Mutations in a minibinder against a Mesorhizobium DUF306 domain

The binder covered a patch of β-strands and adjoining loop residues on a DUF306 domain-containing protein from Mesorhizobium. This surface mixed small side chains with arginines and an exposed methionine. In the 65-residue starting design, the third strand paired with the target's backbone, while a loop and the second helix lay across the neighbouring surface. Every structure and binding outcome here came from computation, with no experimental measurement.

Target sequence: MFSILLVQAGSKNAEEASGVSLAGTEWRVLELDGKSADTNVTSTLVFDADGAVSGNGGCNAFRGDVDIEGTTMKFGRLASTMMACEDAKSVQEAVFHAALSQTAAYSVQDGNLMLVDAAGKTVARLGAV

Starting binder, the first parent sequence: NKLKKKLKKIKRLPVDNGVEYYAYYKNGKLKMRFRFPKGFSDKEIKEIKEYFLELMDKEYKKLKQ

Predicted complex (target, then binder):
Amino acid sequence: MFSILLVQAGSKNAEEASGVSLAGTEWRVLELDGKSADTNVTSTLVFDADGAVSGNGGCNAFRGDVDIEGTTMKFGRLASTMMACEDAKSVQEAVFHAALSQTAAYSVQDGNLMLVDAAGKTVARLGAV
Amino acid sequence: NKLKKKLKKIKRLPVDNGVEYYAYYKNGKLKMRFRFPKGFSDKEIKEIKEYFLELMDKEYKKLKQ
């Protein structure tokens, strides 16, 4: 009885589990809007402590904040570098940032992070790095 | 850190939807541009600006090896 309650109490700390499960993790974009990412363009998303995020959109680095509550996820404003790159990188970067801006929820399954919009559509699928 | 000592000046430029920063080498060549949308605090800008500069320093060191 007592041991079962301790295990369940630890599991019931969903806020801590959600924050801990993503904090310190790095993800690489595999799909945007149901289409595979360009194999020559690397887009990444890194979750830091205290709601900070960073990564590379495909061309430019970015950094800002994310608000995560249970399964809800909302990216804040993102600062970025401003380099010019070839069209393939710029196009994927724009689609990735649009997906981030539309994100309202997330799920994690078998090493994949799914970003989901308010309508329940998956806007990005990322693999663990 | 030689890359940080090479960056002589960072200029700030207010723009319609935020602020842009321009980092220059000591020889006056533009090294990096970055942009902050509206709503970042001065503290956030300082921290993220430093993050971007350190990120570029790592990339520069890799190329020199």

Mutations always refer to the binder, and each mutant was compared with the parent sequence, the best design up to that point.

(1) The mutation p.Glu20Leu gave much lower predicted affinity. Glu20, on the second strand, had rested against target Met82, and the mutant could not be placed reliably. Leucine would ordinarily suit a methionine neighbour, so the glutamate's charge may have mattered, perhaps within this lysine-rich binder itself.

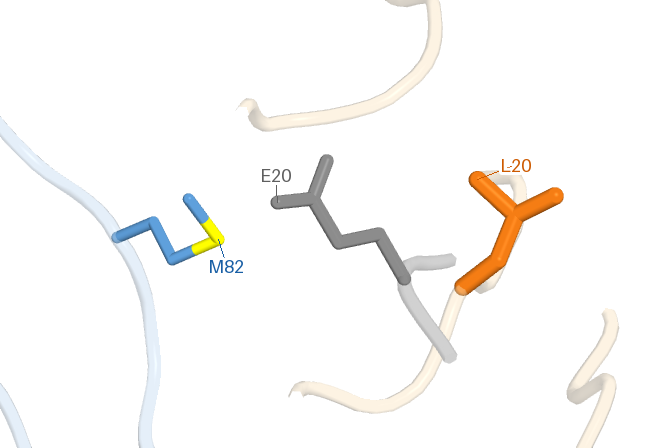
The p.Glu20Leu mutant overlaid on the parent's pose at target Met82, with the old side chain gray, the new one orange and target residues blue. The close-ups each come from a single predicted structure, whose polar contacts are dashed; the description keeps to bonds found in a majority of the models.

(2) With p.Arg33Gly and p.Phe34His together, predicted affinity fell sharply. On the third strand, Arg33 had lain against target Met82 and shared a backbone hydrogen bond with it, while Phe34 touched target Thr81. No dependable pose remained. Flexible glycine and polar histidine could each have weakened the pairing strand.

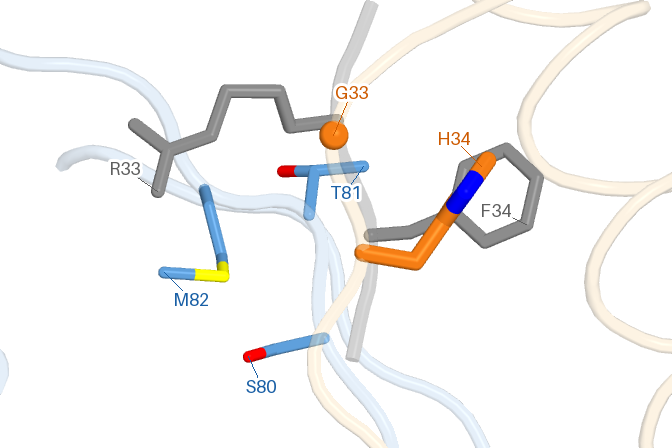
Mutations p.Arg33Gly and p.Phe34His near target Ser80, Thr81 and Met82.

(3) Combining p.Glu20Phe, p.Met32His, p.Tyr51Asn and p.Leu55Tyr left predicted affinity far lower. Besides Glu20's contact, the parent had helical Tyr51 against target Ser54 and Arg63, while Met32 and Leu55 only grazed target Thr81 and Ala61, respectively. The mutant's placement was uncertain, and no single mutation could be blamed.

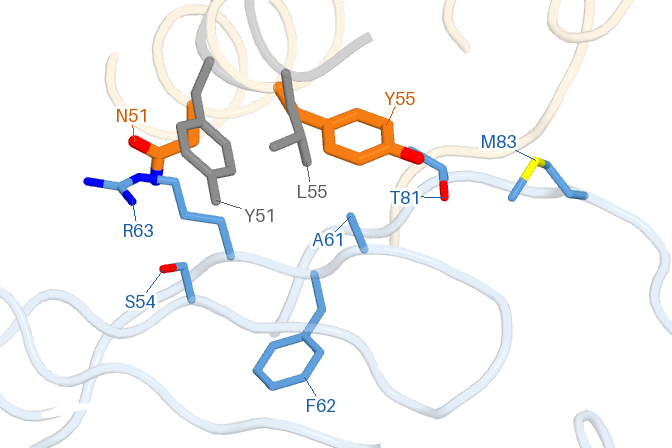
Mutations p.Tyr51Asn and p.Leu55Tyr overlaid on the parent's pose near target Ser54, Ala61 and Arg63.

(4) For p.Phe52Thr, predicted affinity was much lower. From the second helix, Phe52 had bridged target Ala61, Phe62 and Arg63 on one strand and Ala79, Ser80 and Thr81 on another. Small, polar threonine probably could not cover this area, and no reliable complex emerged.

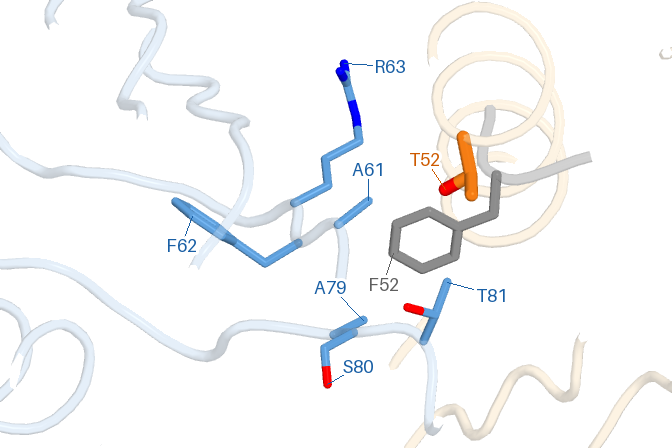
Mutation p.Phe52Thr facing target Ala61 to Arg63 and Ala79 to Thr81.

(5) The mutation p.Phe34Tyr lowered predicted affinity. The parent's ring had sat against target Thr81, whereas the mutant lacked a trustworthy pose. Since only a hydroxyl was added, the site may have had little tolerance for extra length or polarity.

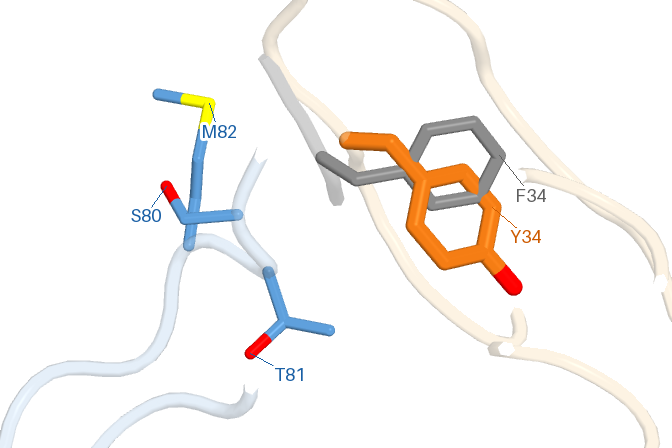
Mutation p.Phe34Tyr near target Ser80, Thr81 and Met82.

(6) Pairing p.Phe40Asp with p.Phe52Leu produced a steep drop in predicted affinity. Loop residue Phe40 had covered target Arg77, Leu78 and Ala79, next to the patch under Phe52. The binding mode became uncertain. Losing both rings plausibly removed too much nonpolar surface, although their shares could not be separated.

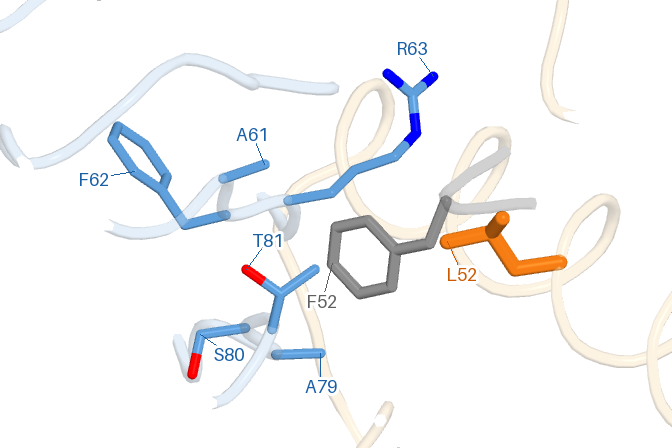
Mutation p.Phe52Leu overlaid on the parent's pose at target Ala61 to Arg63 and Ala79 to Thr81.

(7) The mutant carrying p.Arg33Asp and p.Phe52Val had far lower predicted affinity. It altered both the residue paired with target Met82 and the ring spanning the target's strands, and could not be positioned with confidence. Valine probably shared threonine's lack of reach, but the charge reversal confounded that reading.

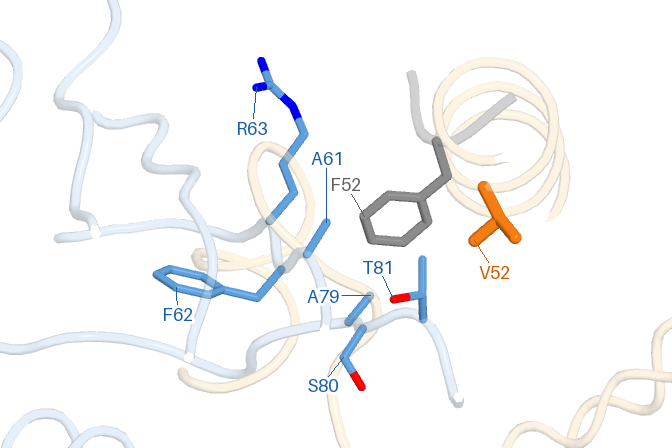
Mutation p.Phe52Val overlaid on the parent's pose at target Ala61 to Arg63 and Ala79 to Thr81.

(8) On its own, p.Arg33Asp also made predicted affinity much lower, with no reliable pose. This mutation was therefore sufficient for a large loss. Short, acidic aspartate favors strands poorly and probably could not replace the long arginine side chain against target Met82.

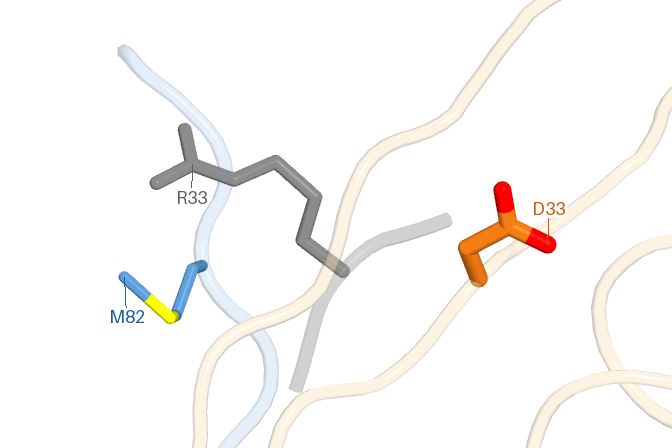
Mutation p.Arg33Asp overlaid on the parent's pose at target Met82.

(9) Predicted affinity was lower with p.Arg33Tyr. Tyrosine kept the backbone hydrogen bond and packing with target Met82, and binder Ile48 gained a contact with target Ala79. These contacts did not explain the decline, which may have reflected the lost positive charge or flexibility.

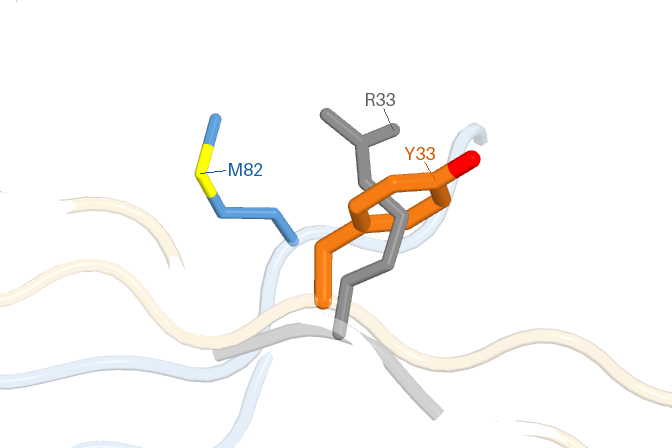
Mutation p.Arg33Tyr beside target Met82.

(10) Introducing p.Lys38Trp and p.Phe40Trp reduced predicted affinity. In the parent's loop, Lys38 had only brushed target Arg77, while Phe40 lay over target Arg77 to Ala79. The mutant's pose was unresolved, possibly because the bulky indole rings crowded the loop.

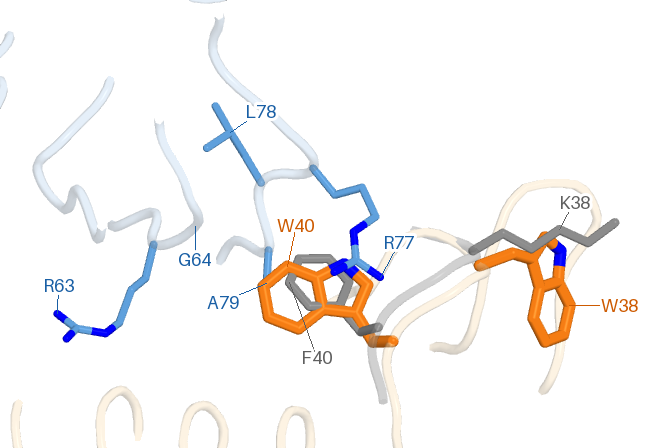
Mutations p.Lys38Trp and p.Phe40Trp near target Arg63, Arg77, Leu78 and Ala79.

(11) The mutation p.Arg35Phe gave higher predicted affinity and was carried into the parent sequence. Like arginine, phenylalanine at this third-strand position formed a backbone hydrogen bond with target Ser80 and leaned on target Met82. Binder Pro37 and Ile48 gained contacts with target Arg77 and Ala79, respectively. An aromatic face probably suited the methionine's polarizable sulfur better.

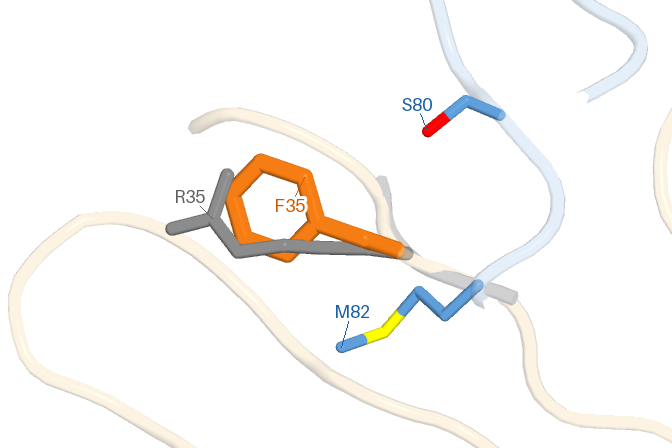
Mutation p.Arg35Phe beside target Ser80 and Met82.

(12) With p.Phe35Ile, predicted affinity was far below that of the new parent. Isoleucine retained both the hydrogen bond to target Ser80 and the contact with target Met82, so no missing contact accounted for the loss. A flat ring apparently offered something that a branched hydrophobic side chain did not.

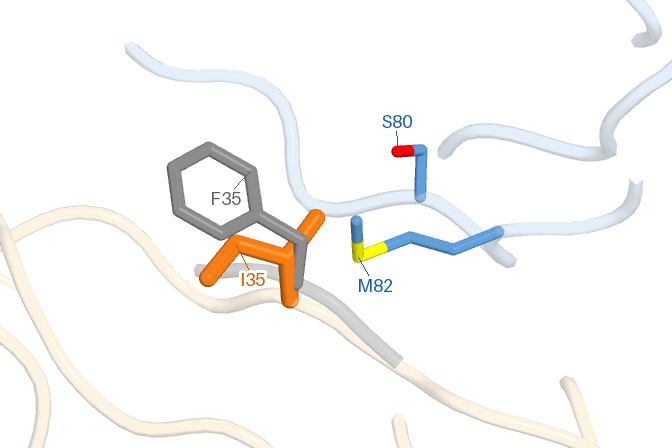
Mutation p.Phe35Ile beside target Ser80 and Met82.

(13) A large fall in predicted affinity followed p.Arg33Glu. In this parent, Arg33 made a further hydrogen bond to the backbone of target Met82, alongside its strand pairing and packing. The mutant had no convincing pose. As glutamate is longer than aspartate yet also failed, negative charge was a likely liability.

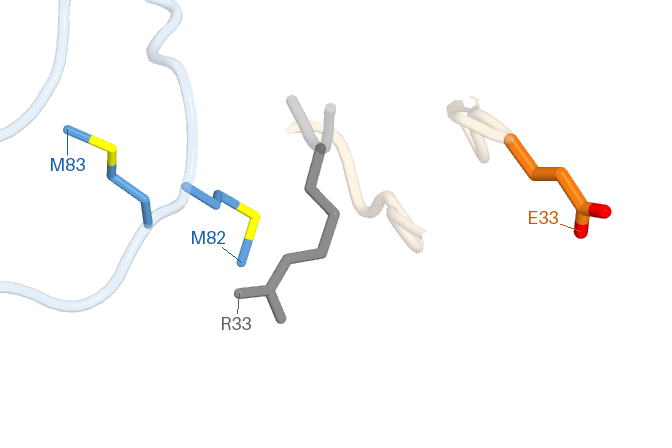
Mutation p.Arg33Glu overlaid on the parent's pose at target Met82 and Met83.

(14) Together, p.Lys31Ala and p.Phe34Leu raised predicted affinity, and both entered the parent sequence. Position 31 had no persistent target contact before or after, while Leu34 kept the contact with target Thr81. Binder Tyr51 gained a hydrogen bond to target Ser54, although the Pro37 and Ile48 contacts acquired with Phe35 disappeared. Compact, nonpolar leucine may have fitted better, but neither mutation was tested alone.

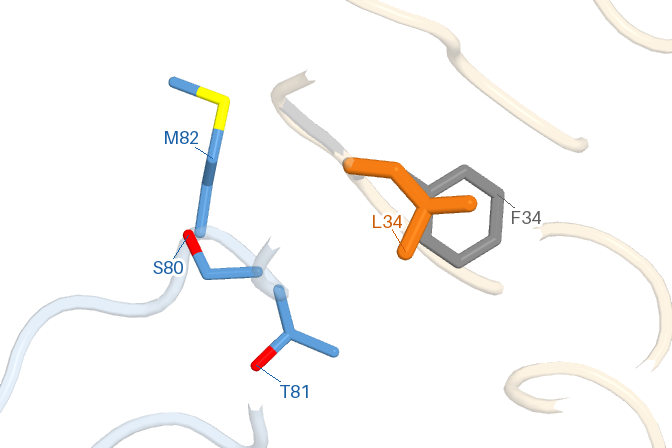
Mutation p.Phe34Leu near target Ser80, Thr81 and Met82.

(15) The combination of p.Arg33Phe, p.Leu34Phe, p.Gly39Glu and p.Leu55Phe had much lower predicted affinity. Positions 33 and 34 kept their contacts, and position 39 still only skimmed target Arg77. Phe55 now pressed on target Ala61, and binder Pro37 and Met56 reached target Ala79 and Met83, respectively. However, binder Glu20 left target Met82, Phe40 left target Leu78, and Tyr51 lost its hydrogen bond. The added bulk may have shifted the interface, with no single cause identifiable.

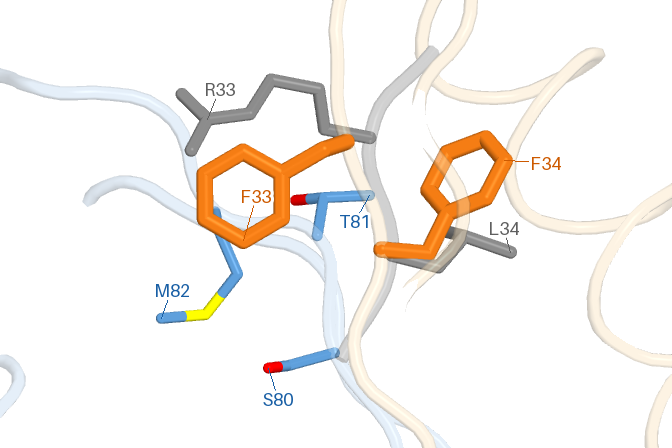
Mutations p.Arg33Phe and p.Leu34Phe near target Ser80, Thr81 and Met82.

(16) With p.Tyr22His, p.Arg33Lys, p.Tyr60Arg and p.Leu63Ala, predicted affinity was higher, and all were retained. Lys33, long and positive like arginine, preserved the backbone hydrogen bond and packing with target Met82. The other mutated positions had no lasting target contact in either design, and Tyr51 lost its hydrogen bond to target Ser54. The contacts thus left the gain unexplained, and no individual mutation could be credited.

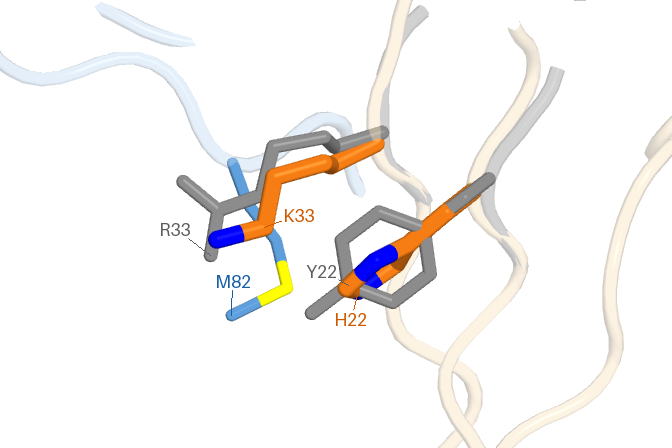
Mutations p.Arg33Lys and p.Tyr22His, shown with target Met82.

This last mutant was the best overall, with a confidently modelled interface and much higher predicted affinity than the starting design. It carried p.Tyr22His, p.Lys31Ala, p.Arg33Lys, p.Phe34Leu, p.Arg35Phe, p.Tyr60Arg and p.Leu63Ala.

Final binder sequence: NKLKKKLKKIKRLPVDNGVEYHAYYKNGKLAMKLFFPKGFSDKEIKEIKEYFLELMDKERKKAKQ

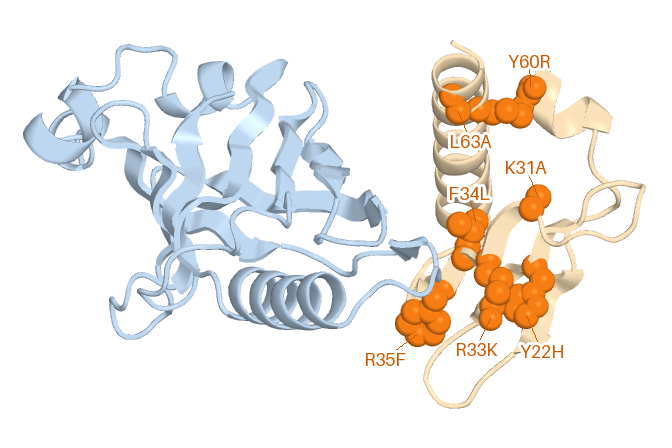
The final complex, with the target pale blue, the binder pale orange and side chains differing from the start as orange spheres.

The predictions favored a binder strand hydrogen-bonded to the backbone of target Ser80 and Met82. Around that methionine, they favored a long, positive side chain at binder position 33, phenylalanine at 35 and the original glutamate at 20. Leucine at 34, against target Thr81, belonged to the best designs, although its effect was never isolated. Binder Phe52 across the target's strands, Phe40 over target Arg77 to Ala79, and Tyr51 against target Ser54 and Arg63 carried much of the remaining interface, with the last two changed only in combinations. The predictions argued against acidic or aromatic residues at 33, tyrosine at 34, isoleucine at 35, leucine at 20 and shrinking the ring at 52.